Side-chain swaps in a minibinder against a bacterial methylase

The starting design is a helical, 93-residue minibinder modelled against a bacterial methylase involved in ubiquinone/menaquinone biosynthesis.

Target sequence: MTDGNPDSTATAHSAHPQDEVAPEYDDTAIRFLEALWGEGFLSPGGPDEVRRVVADLDFSGKRVLDLGCGSGGITLFLAREYELAEIVGFDVEQPVVDLATERAAQQGLADRARFVRGAPGPLPFPAESFDIVFSKDALVHVADKEALFADIHRVLRPAGLFAASDWLTSHDGEPSEAMRVYLEAEGLSFGMASASRYEGAMKQAGFVNVRTVNRNAWYRGVAQLELERLKGPLYQPVAEAVGSDYVDKNITTWSAMQVVLDSGEHCPTHVFGMKP

Starting design: SRDSRDSRDSRDEVQAFLGSLMSRGRLILEFLAENGQTEARERIQALLERARELRPTNAPEVIKLFIEIGRIFIEFIPDPAERAEIYERILRS

This is the structural model for those sequences.
């Protein structure tokens, strides 16, 4: 069950191309096909990867913040899966917050899941509001990791836990030529940082038990298999259906990603810490 | 390389992909039925029946039919965040 559709879990900050392109282009029907294609082609992770991120957390009776919640897919998954007291989803985009709120009501979860919109910058919560802060694929967009983790630390209660998955790089120096090619193809820019920078920022903020778990090997394998399927047996029928230019562009982009995954420079990573 | 084993492996992979699309299309129909979208359901059901008929012999046309299913789905569920939730539910199943 490999269903981590980034569009549902990280709609505002996905590593995918522009998630708000509405326009006169008929790519939304092709995105429907891509969504049905499944994990690995466009959207690694899914609920199983979320379960892995949170595996050591005890949600029973806890107040949880989902930082960068998008339209609430993961927020509501956590509220269904665990006996938490309350989960608050936070995002900077009002339309996704409104939709997440509607979804909570439709799923009968409004008594435990609520959504808050706020401006970029300091979180609009009092100090020590949450037992757990969770985030997936959202912190990559924040360039000032030091300010970010100071604020996450502030809103956590003593003994509170931070758990996240995010898109990291292997180093903070000049990106390799391959990485620059890949970032340009995806439109990614500031915010990507190394595990050392994340750990450093967290330690500076006062977190203890800080650790990162590099998920590159898993993601690399899944992405490689899906790329080979598209270049191989699926090429002809897909290209005939949607046009070879579209398929070739996707192969080019995913091939560029595979290069930086294979080198280890592009690394989805789980990140953890505790506020003492 | 085009020996009969290689051709069978490629055909099996294509059929597995089409089978996955068909299963997920059925979940789209169930969602539409649950939400009272009778016109969308009827139009998509007809396309799924046509896709089932073509599946053994015409993979590109099946894929084109799923693009058309997507166009209908988007017409009736125009909100991208709602679509994203539905996609997640489908991929979980």
């Amino acid at each position: 069950m490999t269903d981590g559709n980034p569009d549902s879990t990280a709609t505002a900050h996905s590593a995918h191309p522009q998630d708000e392109v509405a326009p006169e282009y008929d790519d939304t029907a092709i995105r429907f096909l891509e969504a049905l294609w499944g994990e690995g082609f466009l959207s690694p992770g899914g609920p199983d990867e979320v379960r892995r991120v949170v595996a050591d957390l005890d949600f029973s009776g806890k107040r949880v913040l989902d930082l960068g919640c998008g339209s609430g897919g993961i927020t509501l998954f956590l509220a269904r899966e665990y006996e938490l007291a309350e989960i608050v989803g936070f995002d900077v985009e009002q339309p996704v917050v409104d939709l997440a709120t509607e979804r909570a009501a439709q799923q009968g979860l409004a008594d435990r899941a609520r959504f808050v919109r706020g401006a970029p910058g300091p979180l609009p919560f009092p100090a020590e509001s949450f037992d757990i802060v969770f985030s997936k694929d959202a912190l990559v967009h924040v360039a000032d990791k030091e300010a970010l983790f100071a604020d996450i630390h502030r809103v956590l209660r003593p003994a509170g836990l931070f758990a996240a998955s995010d898109w990291l790089t292997s180093h903070d120096g000049e990106p390799s030529e391959a990485m620059r090619v890949y970032l340009e193809a995806e439109g990614l820019s500031f915010g990507m940082a190394s595990a050392s920078r994340y750990e450093g920022a967290m330690k500076q903020a006062g977190f203890v038990n800080v650790r990162t778990v590099n998920r590159n090997a898993w993601y690399r394998g899944v992405a490689q298999l899906e790329l080979e399927r598209l270049k191989g047996p699926l090429y002809q029928p897909v290209a005939e259906a949607v046009g070879s230019d579209y398929v070739d562009k996707n192969i080019t982009t995913w091939s560029a990603m595979q290069v930086v995954l294979d080198s280890g420079e592009h690394c989805p990573t789980h990140v953890f810490g505790m506020k003492p | 390389s085009r020996d009969s084993r290689d051709s069978r492996d490629s055909r099996d992979e294509v059929q597995a992909f089409l089978g996955s699309l068909m299963s997920r299309g059925r979940l789209i129909l169930e969602f539409l039925a649950e939400n009272g979208q009778t016109e969308a359901r009827e139009r998509i059901q007809a396309l799924l029946e046509r896709a089932r008929e073509l599946r053994p012999t015409n993979a590109p046309e099946v894929i084109k039919l799923f693009i058309e299913i997507g166009r209908i789905f988007i017409e009736f569920i125009p909100d991208p965040a709602e679509r994203a939730e539905i996609y997640e539910r489908i991929l979980r199943s």

Binder helices 1 and 3 cover a hydrophobic surface formed by target Phe32, Leu33, Leu36, Trp37 and the stretch from Pro233 to Val242, with salt bridges to target Arg229 and Asp26. Helix 4 and the tail reach toward target Leu99, Arg103 and Phe77. All structures and binding outcomes here are computed, and none has been tested by experiment. Each candidate swaps binder residues in the template, the best design so far.

1. Glutamate replaces Phe66, which rests on target Leu36, and isoleucine replaces Leu91, which lies against target Ala35 and Gly38. The candidate is predicted to bind far worse and has no reliable pose. A charge on the hydrophobic surface is the likelier cause, though the swaps are not separated.

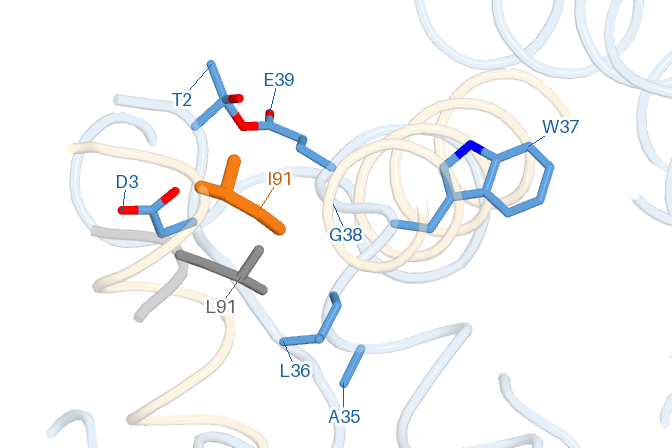
Isoleucine in place of Leu91 is overlaid on the template pose near target Ala35 and Gly38, with the old side chain gray, the new one orange and target residues blue. Each close-up shows one of several predicted models, with close polar atoms joined by dashes; the text counts only contacts that most of the models share.

2. Valine replaces Ile67, which contacts target Leu33 and Val242, and tyrosine replaces Leu91 beside target Ala35 and Gly38. The calculation favors this pair, and it becomes the template. Val67 only grazes the target, while Tyr91 keeps the leucine's contacts and adds a hydrogen bond to the Ala35 backbone, a plausible source of the gain.

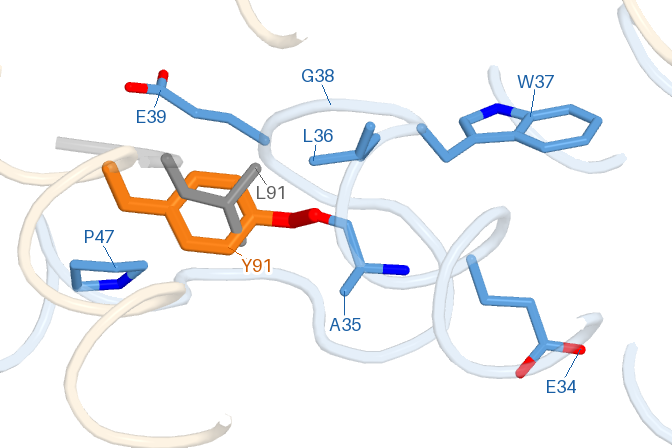
Tyrosine in place of Leu91 is shown with target Ala35 and Gly38.

3. Proline replaces Phe17, which lies on target Trp37 and Leu234; leucine replaces Ile28, on target Phe32; and phenylalanine replaces Tyr91, hydrogen-bonded to target Ala35. By the model, binding is far less likely. No dependable pose emerges, perhaps because proline both disrupts helix 1 and removes an aromatic contact.

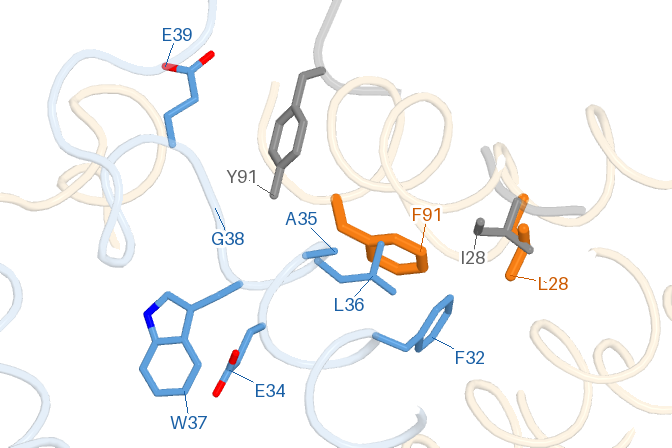
Phenylalanine in place of Tyr91 and leucine in place of Ile28 are overlaid on the template pose near target Ala35 and Phe32.

4. Aspartate replaces Glu13, which pairs with target Arg229 and touches Pro233. Glutamate replaces Arg50, which has no steady contact, and alanine replaces Glu88, which grazes target Gly73 and Ile74. The result is inferior by the score. Asp13 keeps Pro233 but loses the salt bridge, probably for lack of reach; neither other new residue engages the target.

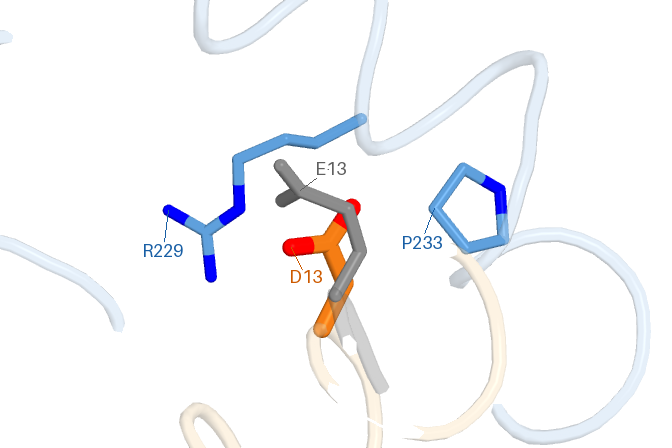
Aspartate in place of Glu13 is shown with target Arg229 and Pro233.

5. Glutamate replaces Ser20, which brushes target Leu36 and Trp37; glutamine replaces Arg71, paired with target Asp26; and serine replaces Asp79, which brushes target Leu99. Predicted binding is about unchanged, and the template stays. Glu20 gains a salt bridge to target Arg229, possibly offsetting the loss of the Asp26 bridge and of binder Ile63's contact with target Leu33.

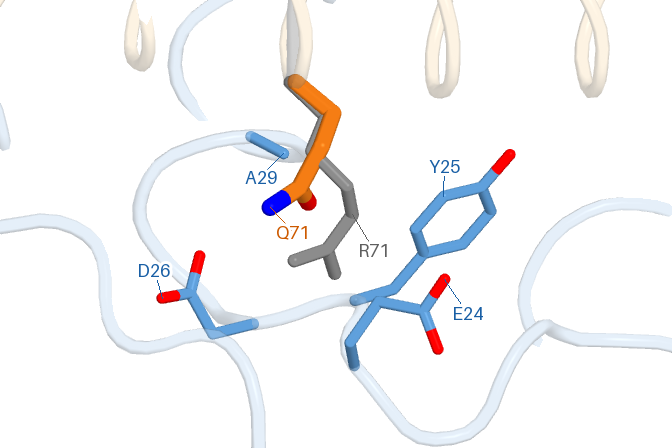
Glutamine in place of Arg71 is shown near target Glu24 and Asp26, with the old binder overlaid on the new pose.

6. Glycine replaces Ser1, which has no lasting contact, and isoleucine replaces Glu13, the partner of target Arg229. The calculation strongly disfavors the candidate and cannot place it reliably. Isoleucine cannot form the salt bridge, which, as in candidate 4, suggests that this pairing matters.

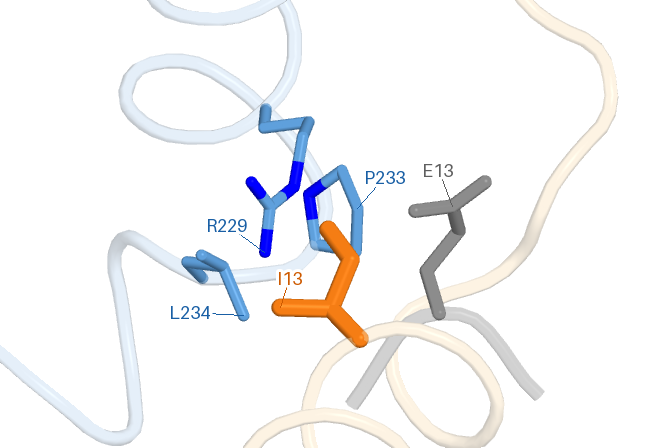
Isoleucine in place of Glu13 is overlaid on the template pose near target Arg229 and Pro233.

7. Phenylalanine replaces Leu21, on target Leu33 and Leu36; leucine replaces Ala59, which skims target Pro237; and lysine replaces Pro60, on target Pro237 and Glu240. Predicted binding is far worse, with no trustworthy pose. All three side chains grow, so crowding is a possible cause.

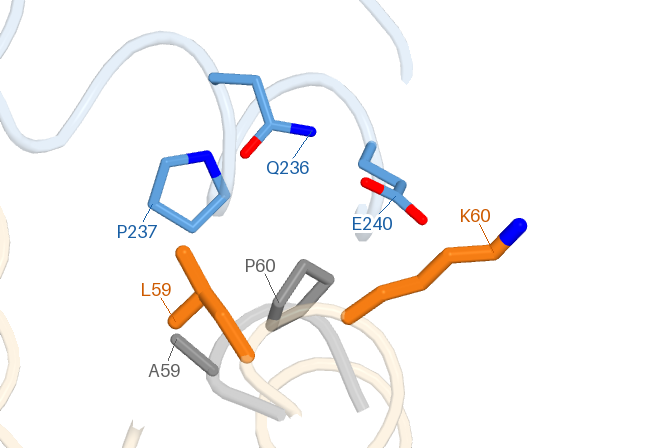
Lysine in place of Pro60 and leucine in place of Ala59 are overlaid on the template pose near target Pro237 and Glu240.

8. Glycine in place of the noncontacting Ser1 accompanies tyrosine in place of Phe17, which lies on target Trp37 and Leu234. This candidate is less likely to bind, by the model. Tyr17 keeps both contacts and hydrogen-bonds to Trp37, but binder Leu21, Phe66 and Tyr91 lose target Leu33, Leu36 and Gly38, respectively. Accommodating the hydroxyl may loosen packing elsewhere.

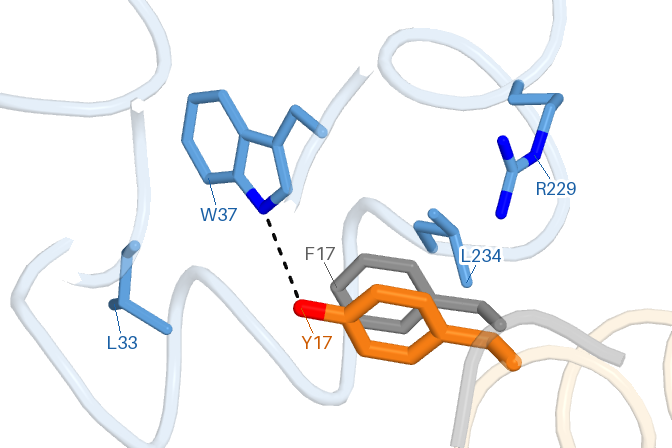
Tyrosine in place of Phe17 is shown with target Trp37 and Leu234.

9. Alanine replaces Glu88, lightly touching target Gly73 and Ile74, and arginine replaces Tyr91, on target Ala35 and Gly38. The pair is disfavored by the calculation. Ala88 has no steady contact and Arg91 merely brushes Ala35, so the lost ring packing and hydrogen bond may explain the decline.

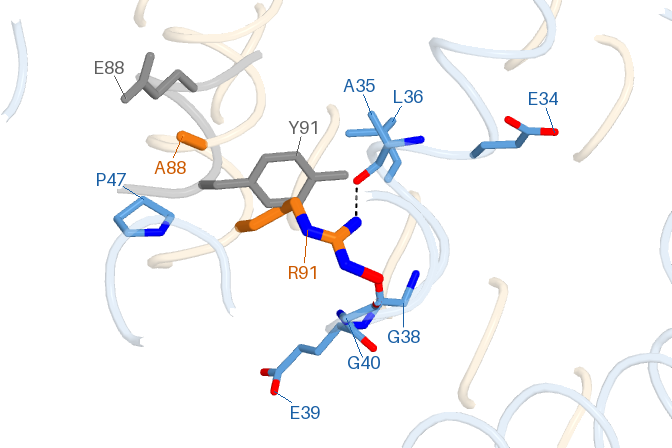
Arginine in place of Tyr91 and alanine in place of Glu88 are shown with target Ala35 and Gly38.

10. Isoleucine replaces Pro60, on target Pro237 and Glu240, and phenylalanine replaces Arg92, which touches target Phe77 near the like-charged Arg80. The candidate is predicted to bind better and becomes the template. In a shifted pose, Ile60 keeps the proline's contacts, while Phe92 settles among target Ser43, Gly46, Pro47, Val50, Ile74 and Phe77, its backbone hydrogen-bonding to Arg80. Binder Glu88 gains a hydrogen bond to target Ser71. Filling a largely nonpolar pocket and relieving repulsion probably help, although Ile60 may contribute.

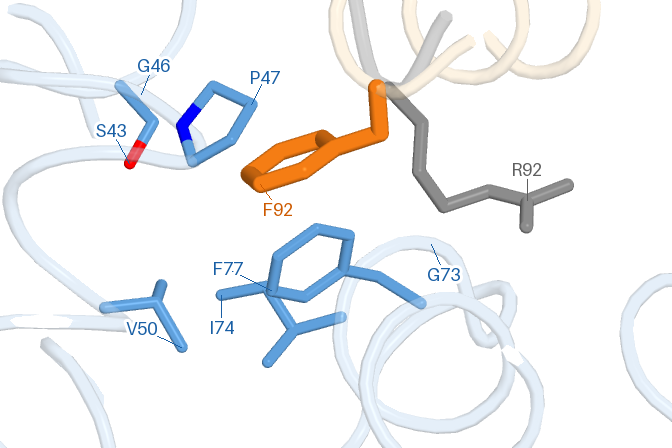
Phenylalanine in place of Arg92 is shown near target Pro47, Ile74 and Phe77, with the old binder overlaid on the new pose.

11. Valine replaces Ile63, which sits against target Pro237, Val238 and Ala241, and isoleucine replaces Gly70, which skims target Ala29 and Phe32. The result is far inferior by the score, and its pose is uncertain. Valine may underfill one site, or isoleucine may overfill the other.

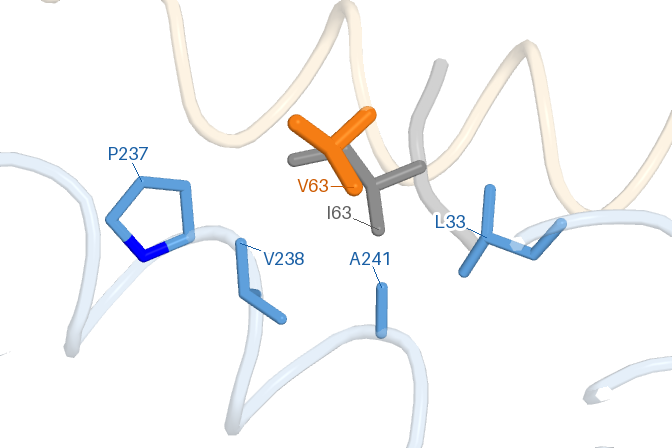
Valine in place of Ile63 is shown with target Pro237, Val238 and Ala241.

12. Valine replaces Ser10, which grazes target Pro233, and isoleucine replaces Phe17, on target Trp37, Leu234 and Val238. Glutamine replaces Glu88, which bonds to target Ser71 and Arg103. The model finds binding far less likely and gives no firm pose. Loss of the aromatic ring or of the Arg103 salt bridge could be responsible.

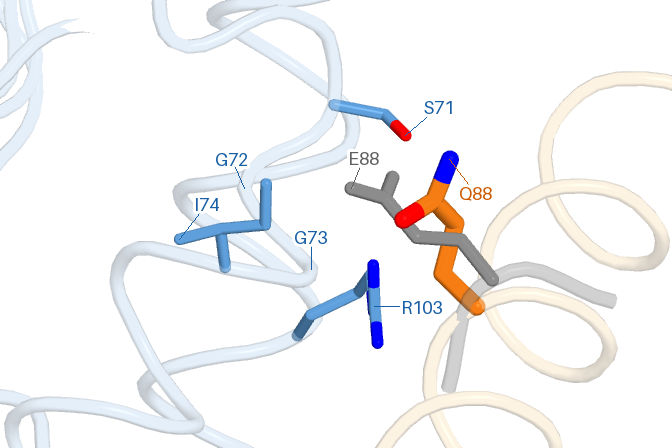
Glutamine in place of Glu88 is shown with target Ser71, Gly73 and Arg103.

13. Arginine replaces Ile63, on target Pro237, Val238 and Ala241, and aspartate replaces Tyr87, on target Phe32 and Ala35. The calculation heavily disfavors the pair, yielding no reliable complex. Both swaps bring charge to nonpolar surfaces, where shedding water is likely costly.

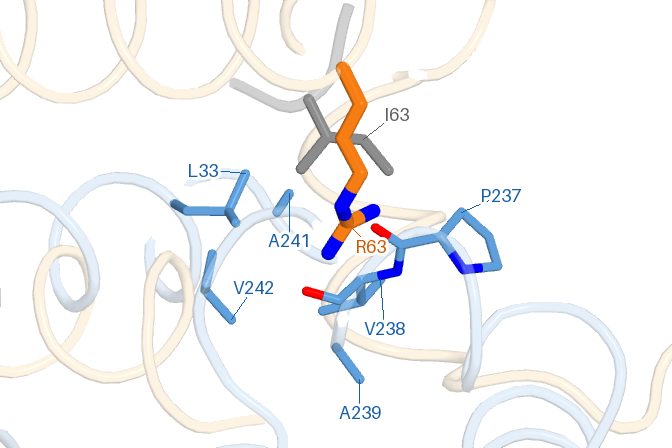
Arginine in place of Ile63 is overlaid on the template pose near target Pro237, Val238 and Ala241.

14. Glycine replaces Ser1, leucine replaces Glu82 and lysine replaces Ile90; none of the old residues steadily touches the target in the template. Superior by the score, this candidate is carried forward. The pose shifts, and Leu82 lies on target Pro95, Val96 and Leu99, while Lys90 skims target Gly73 and Gly1 stays free. Binder Phe31 gains target Leu99 and binder Glu34 pairs with target Arg103, although binder Arg24 and Glu88 lose hydrogen bonds. The newly covered hydrophobic patch is a likely reason, but no candidate isolates Leu82.

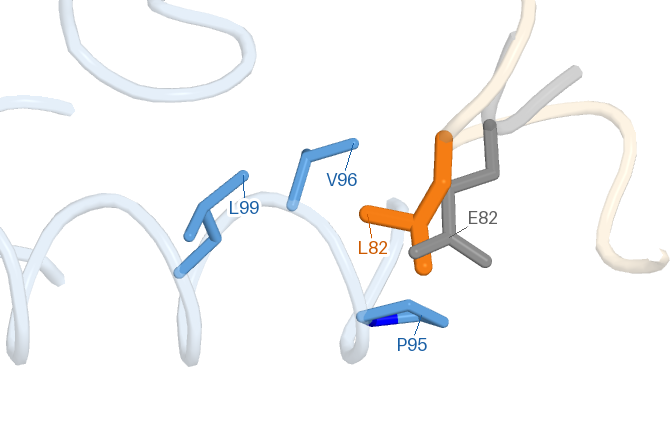
Leucine in place of Glu82 is shown near target Pro95, Val96 and Leu99, with the old binder overlaid on the new pose.

15. Aspartate replaces Ser10, which grazes target Pro233; tyrosine replaces Phe66, on target Leu36; and leucine replaces Tyr87, on target Phe32 and Ala35. The candidate is predicted to bind far worse. In a shifted pose, Asp10 meets Pro233 and Tyr66 touches target Phe32, Leu33 and Leu36, but Leu87 keeps only Phe32. Binder Ile69 loses target Phe32, and binder Glu34 loses target Arg103. A hydroxyl on the hydrophobic surface or the missing ring at 87 may unsettle the fit.

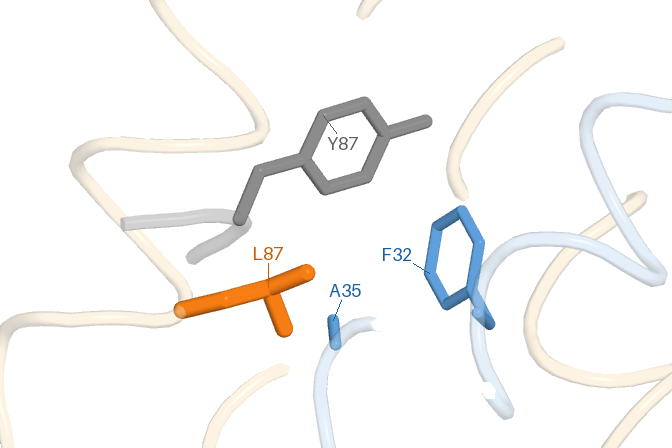
Leucine in place of Tyr87 is shown near target Phe32 and Ala35, with the old binder overlaid on the new pose.

16. Tyrosine replaces Phe17, on target Trp37, Leu234 and Val238; lysine replaces Arg71, bonded to target Asp26 and the Glu24 backbone; and arginine replaces Phe92, in the pocket by target Phe77. Binding is much less likely, by the model, and no pose is secure. The swaps at 17 and 92 are plausible causes given candidates 8 and 10, though lysine may also fail to reproduce arginine's bonds.

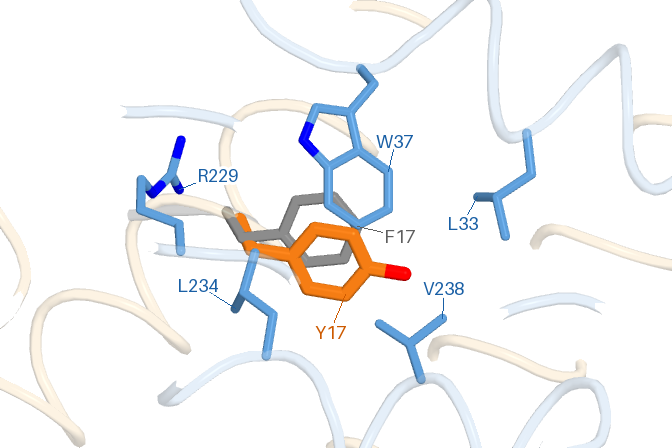
Tyrosine in place of Phe17 is overlaid on the template pose near target Trp37, Leu234 and Val238.

17. Tyrosine again replaces Phe17 beside target Trp37, while leucines replace binder Ile74, on target Thr28, and Tyr87, on target Phe32 and Ala35. The candidate is far inferior by the score and cannot be placed with confidence. Tyr17 and Leu87 each recur from disfavored candidates, which casts suspicion on both without separating their effects.

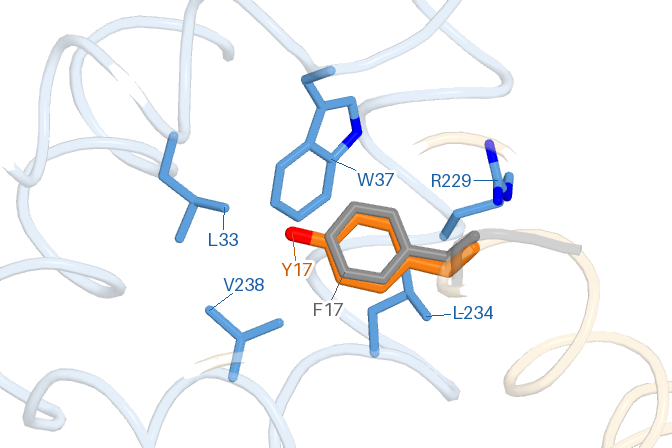
Tyrosine in place of Phe17 is laid onto the template pose beside target Leu33, Trp37 and Leu234.

Candidate 14 is the best design overall, with a confidently modelled interface and far better predicted binding than the start. It carries Val67 and Tyr91 from candidate 2, Ile60 and Phe92 from candidate 10, and its own Gly1, Leu82 and Lys90.

Final design: GRDSRDSRDSRDEVQAFLGSLMSRGRLILEFLAENGQTEARERIQALLERARELRPTNAIEVIKLFVEIGRIFIEFIPDPALRAEIYERKYFS

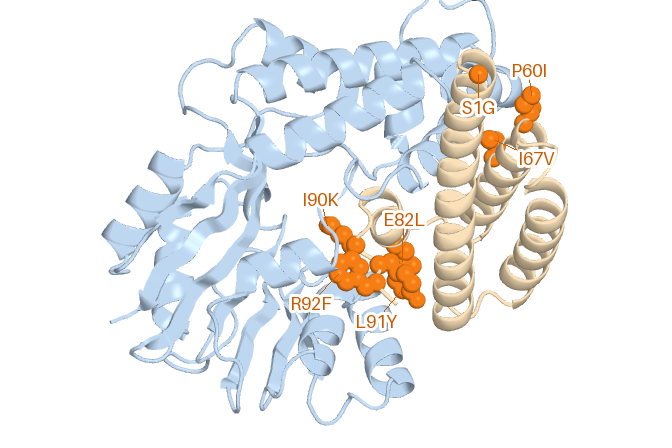
The final complex is shown with the target pale blue, the binder pale orange and side chains that differ from the start as orange spheres.

The predictions favor a hydrophobic center on this target, although every swap came with others and single-position preferences remain inferences. Binder Phe17, Leu21, Phe66 and Tyr87 cover the target from Phe32 to Trp37, with unsubstituted rings preferred at 17 and 66 and an aromatic side chain at 87. Isoleucines at 60 and 63 cover target Pro237 and Ala241. Nonpolar additions at the edges are also favored: leucine at 82 for target Pro95, Val96 and Leu99, and phenylalanine at 92 for target Pro47, Ile74 and Phe77.

Around this center, the favored design pairs binder Glu13, Glu34, Arg71 and Arg89 with target Arg229, Arg103, Asp26 and Glu39, respectively, and glutamate's length and charge both appear useful at 13. Binder Tyr91 ends against target Arg103, so its earlier backbone hydrogen bond seems dispensable. The predictions argue against charge at 63, 66 or 87, arginine at 91 or 92, proline, isoleucine or tyrosine at 17, and, more tentatively, added bulk at 21, 59 or 70.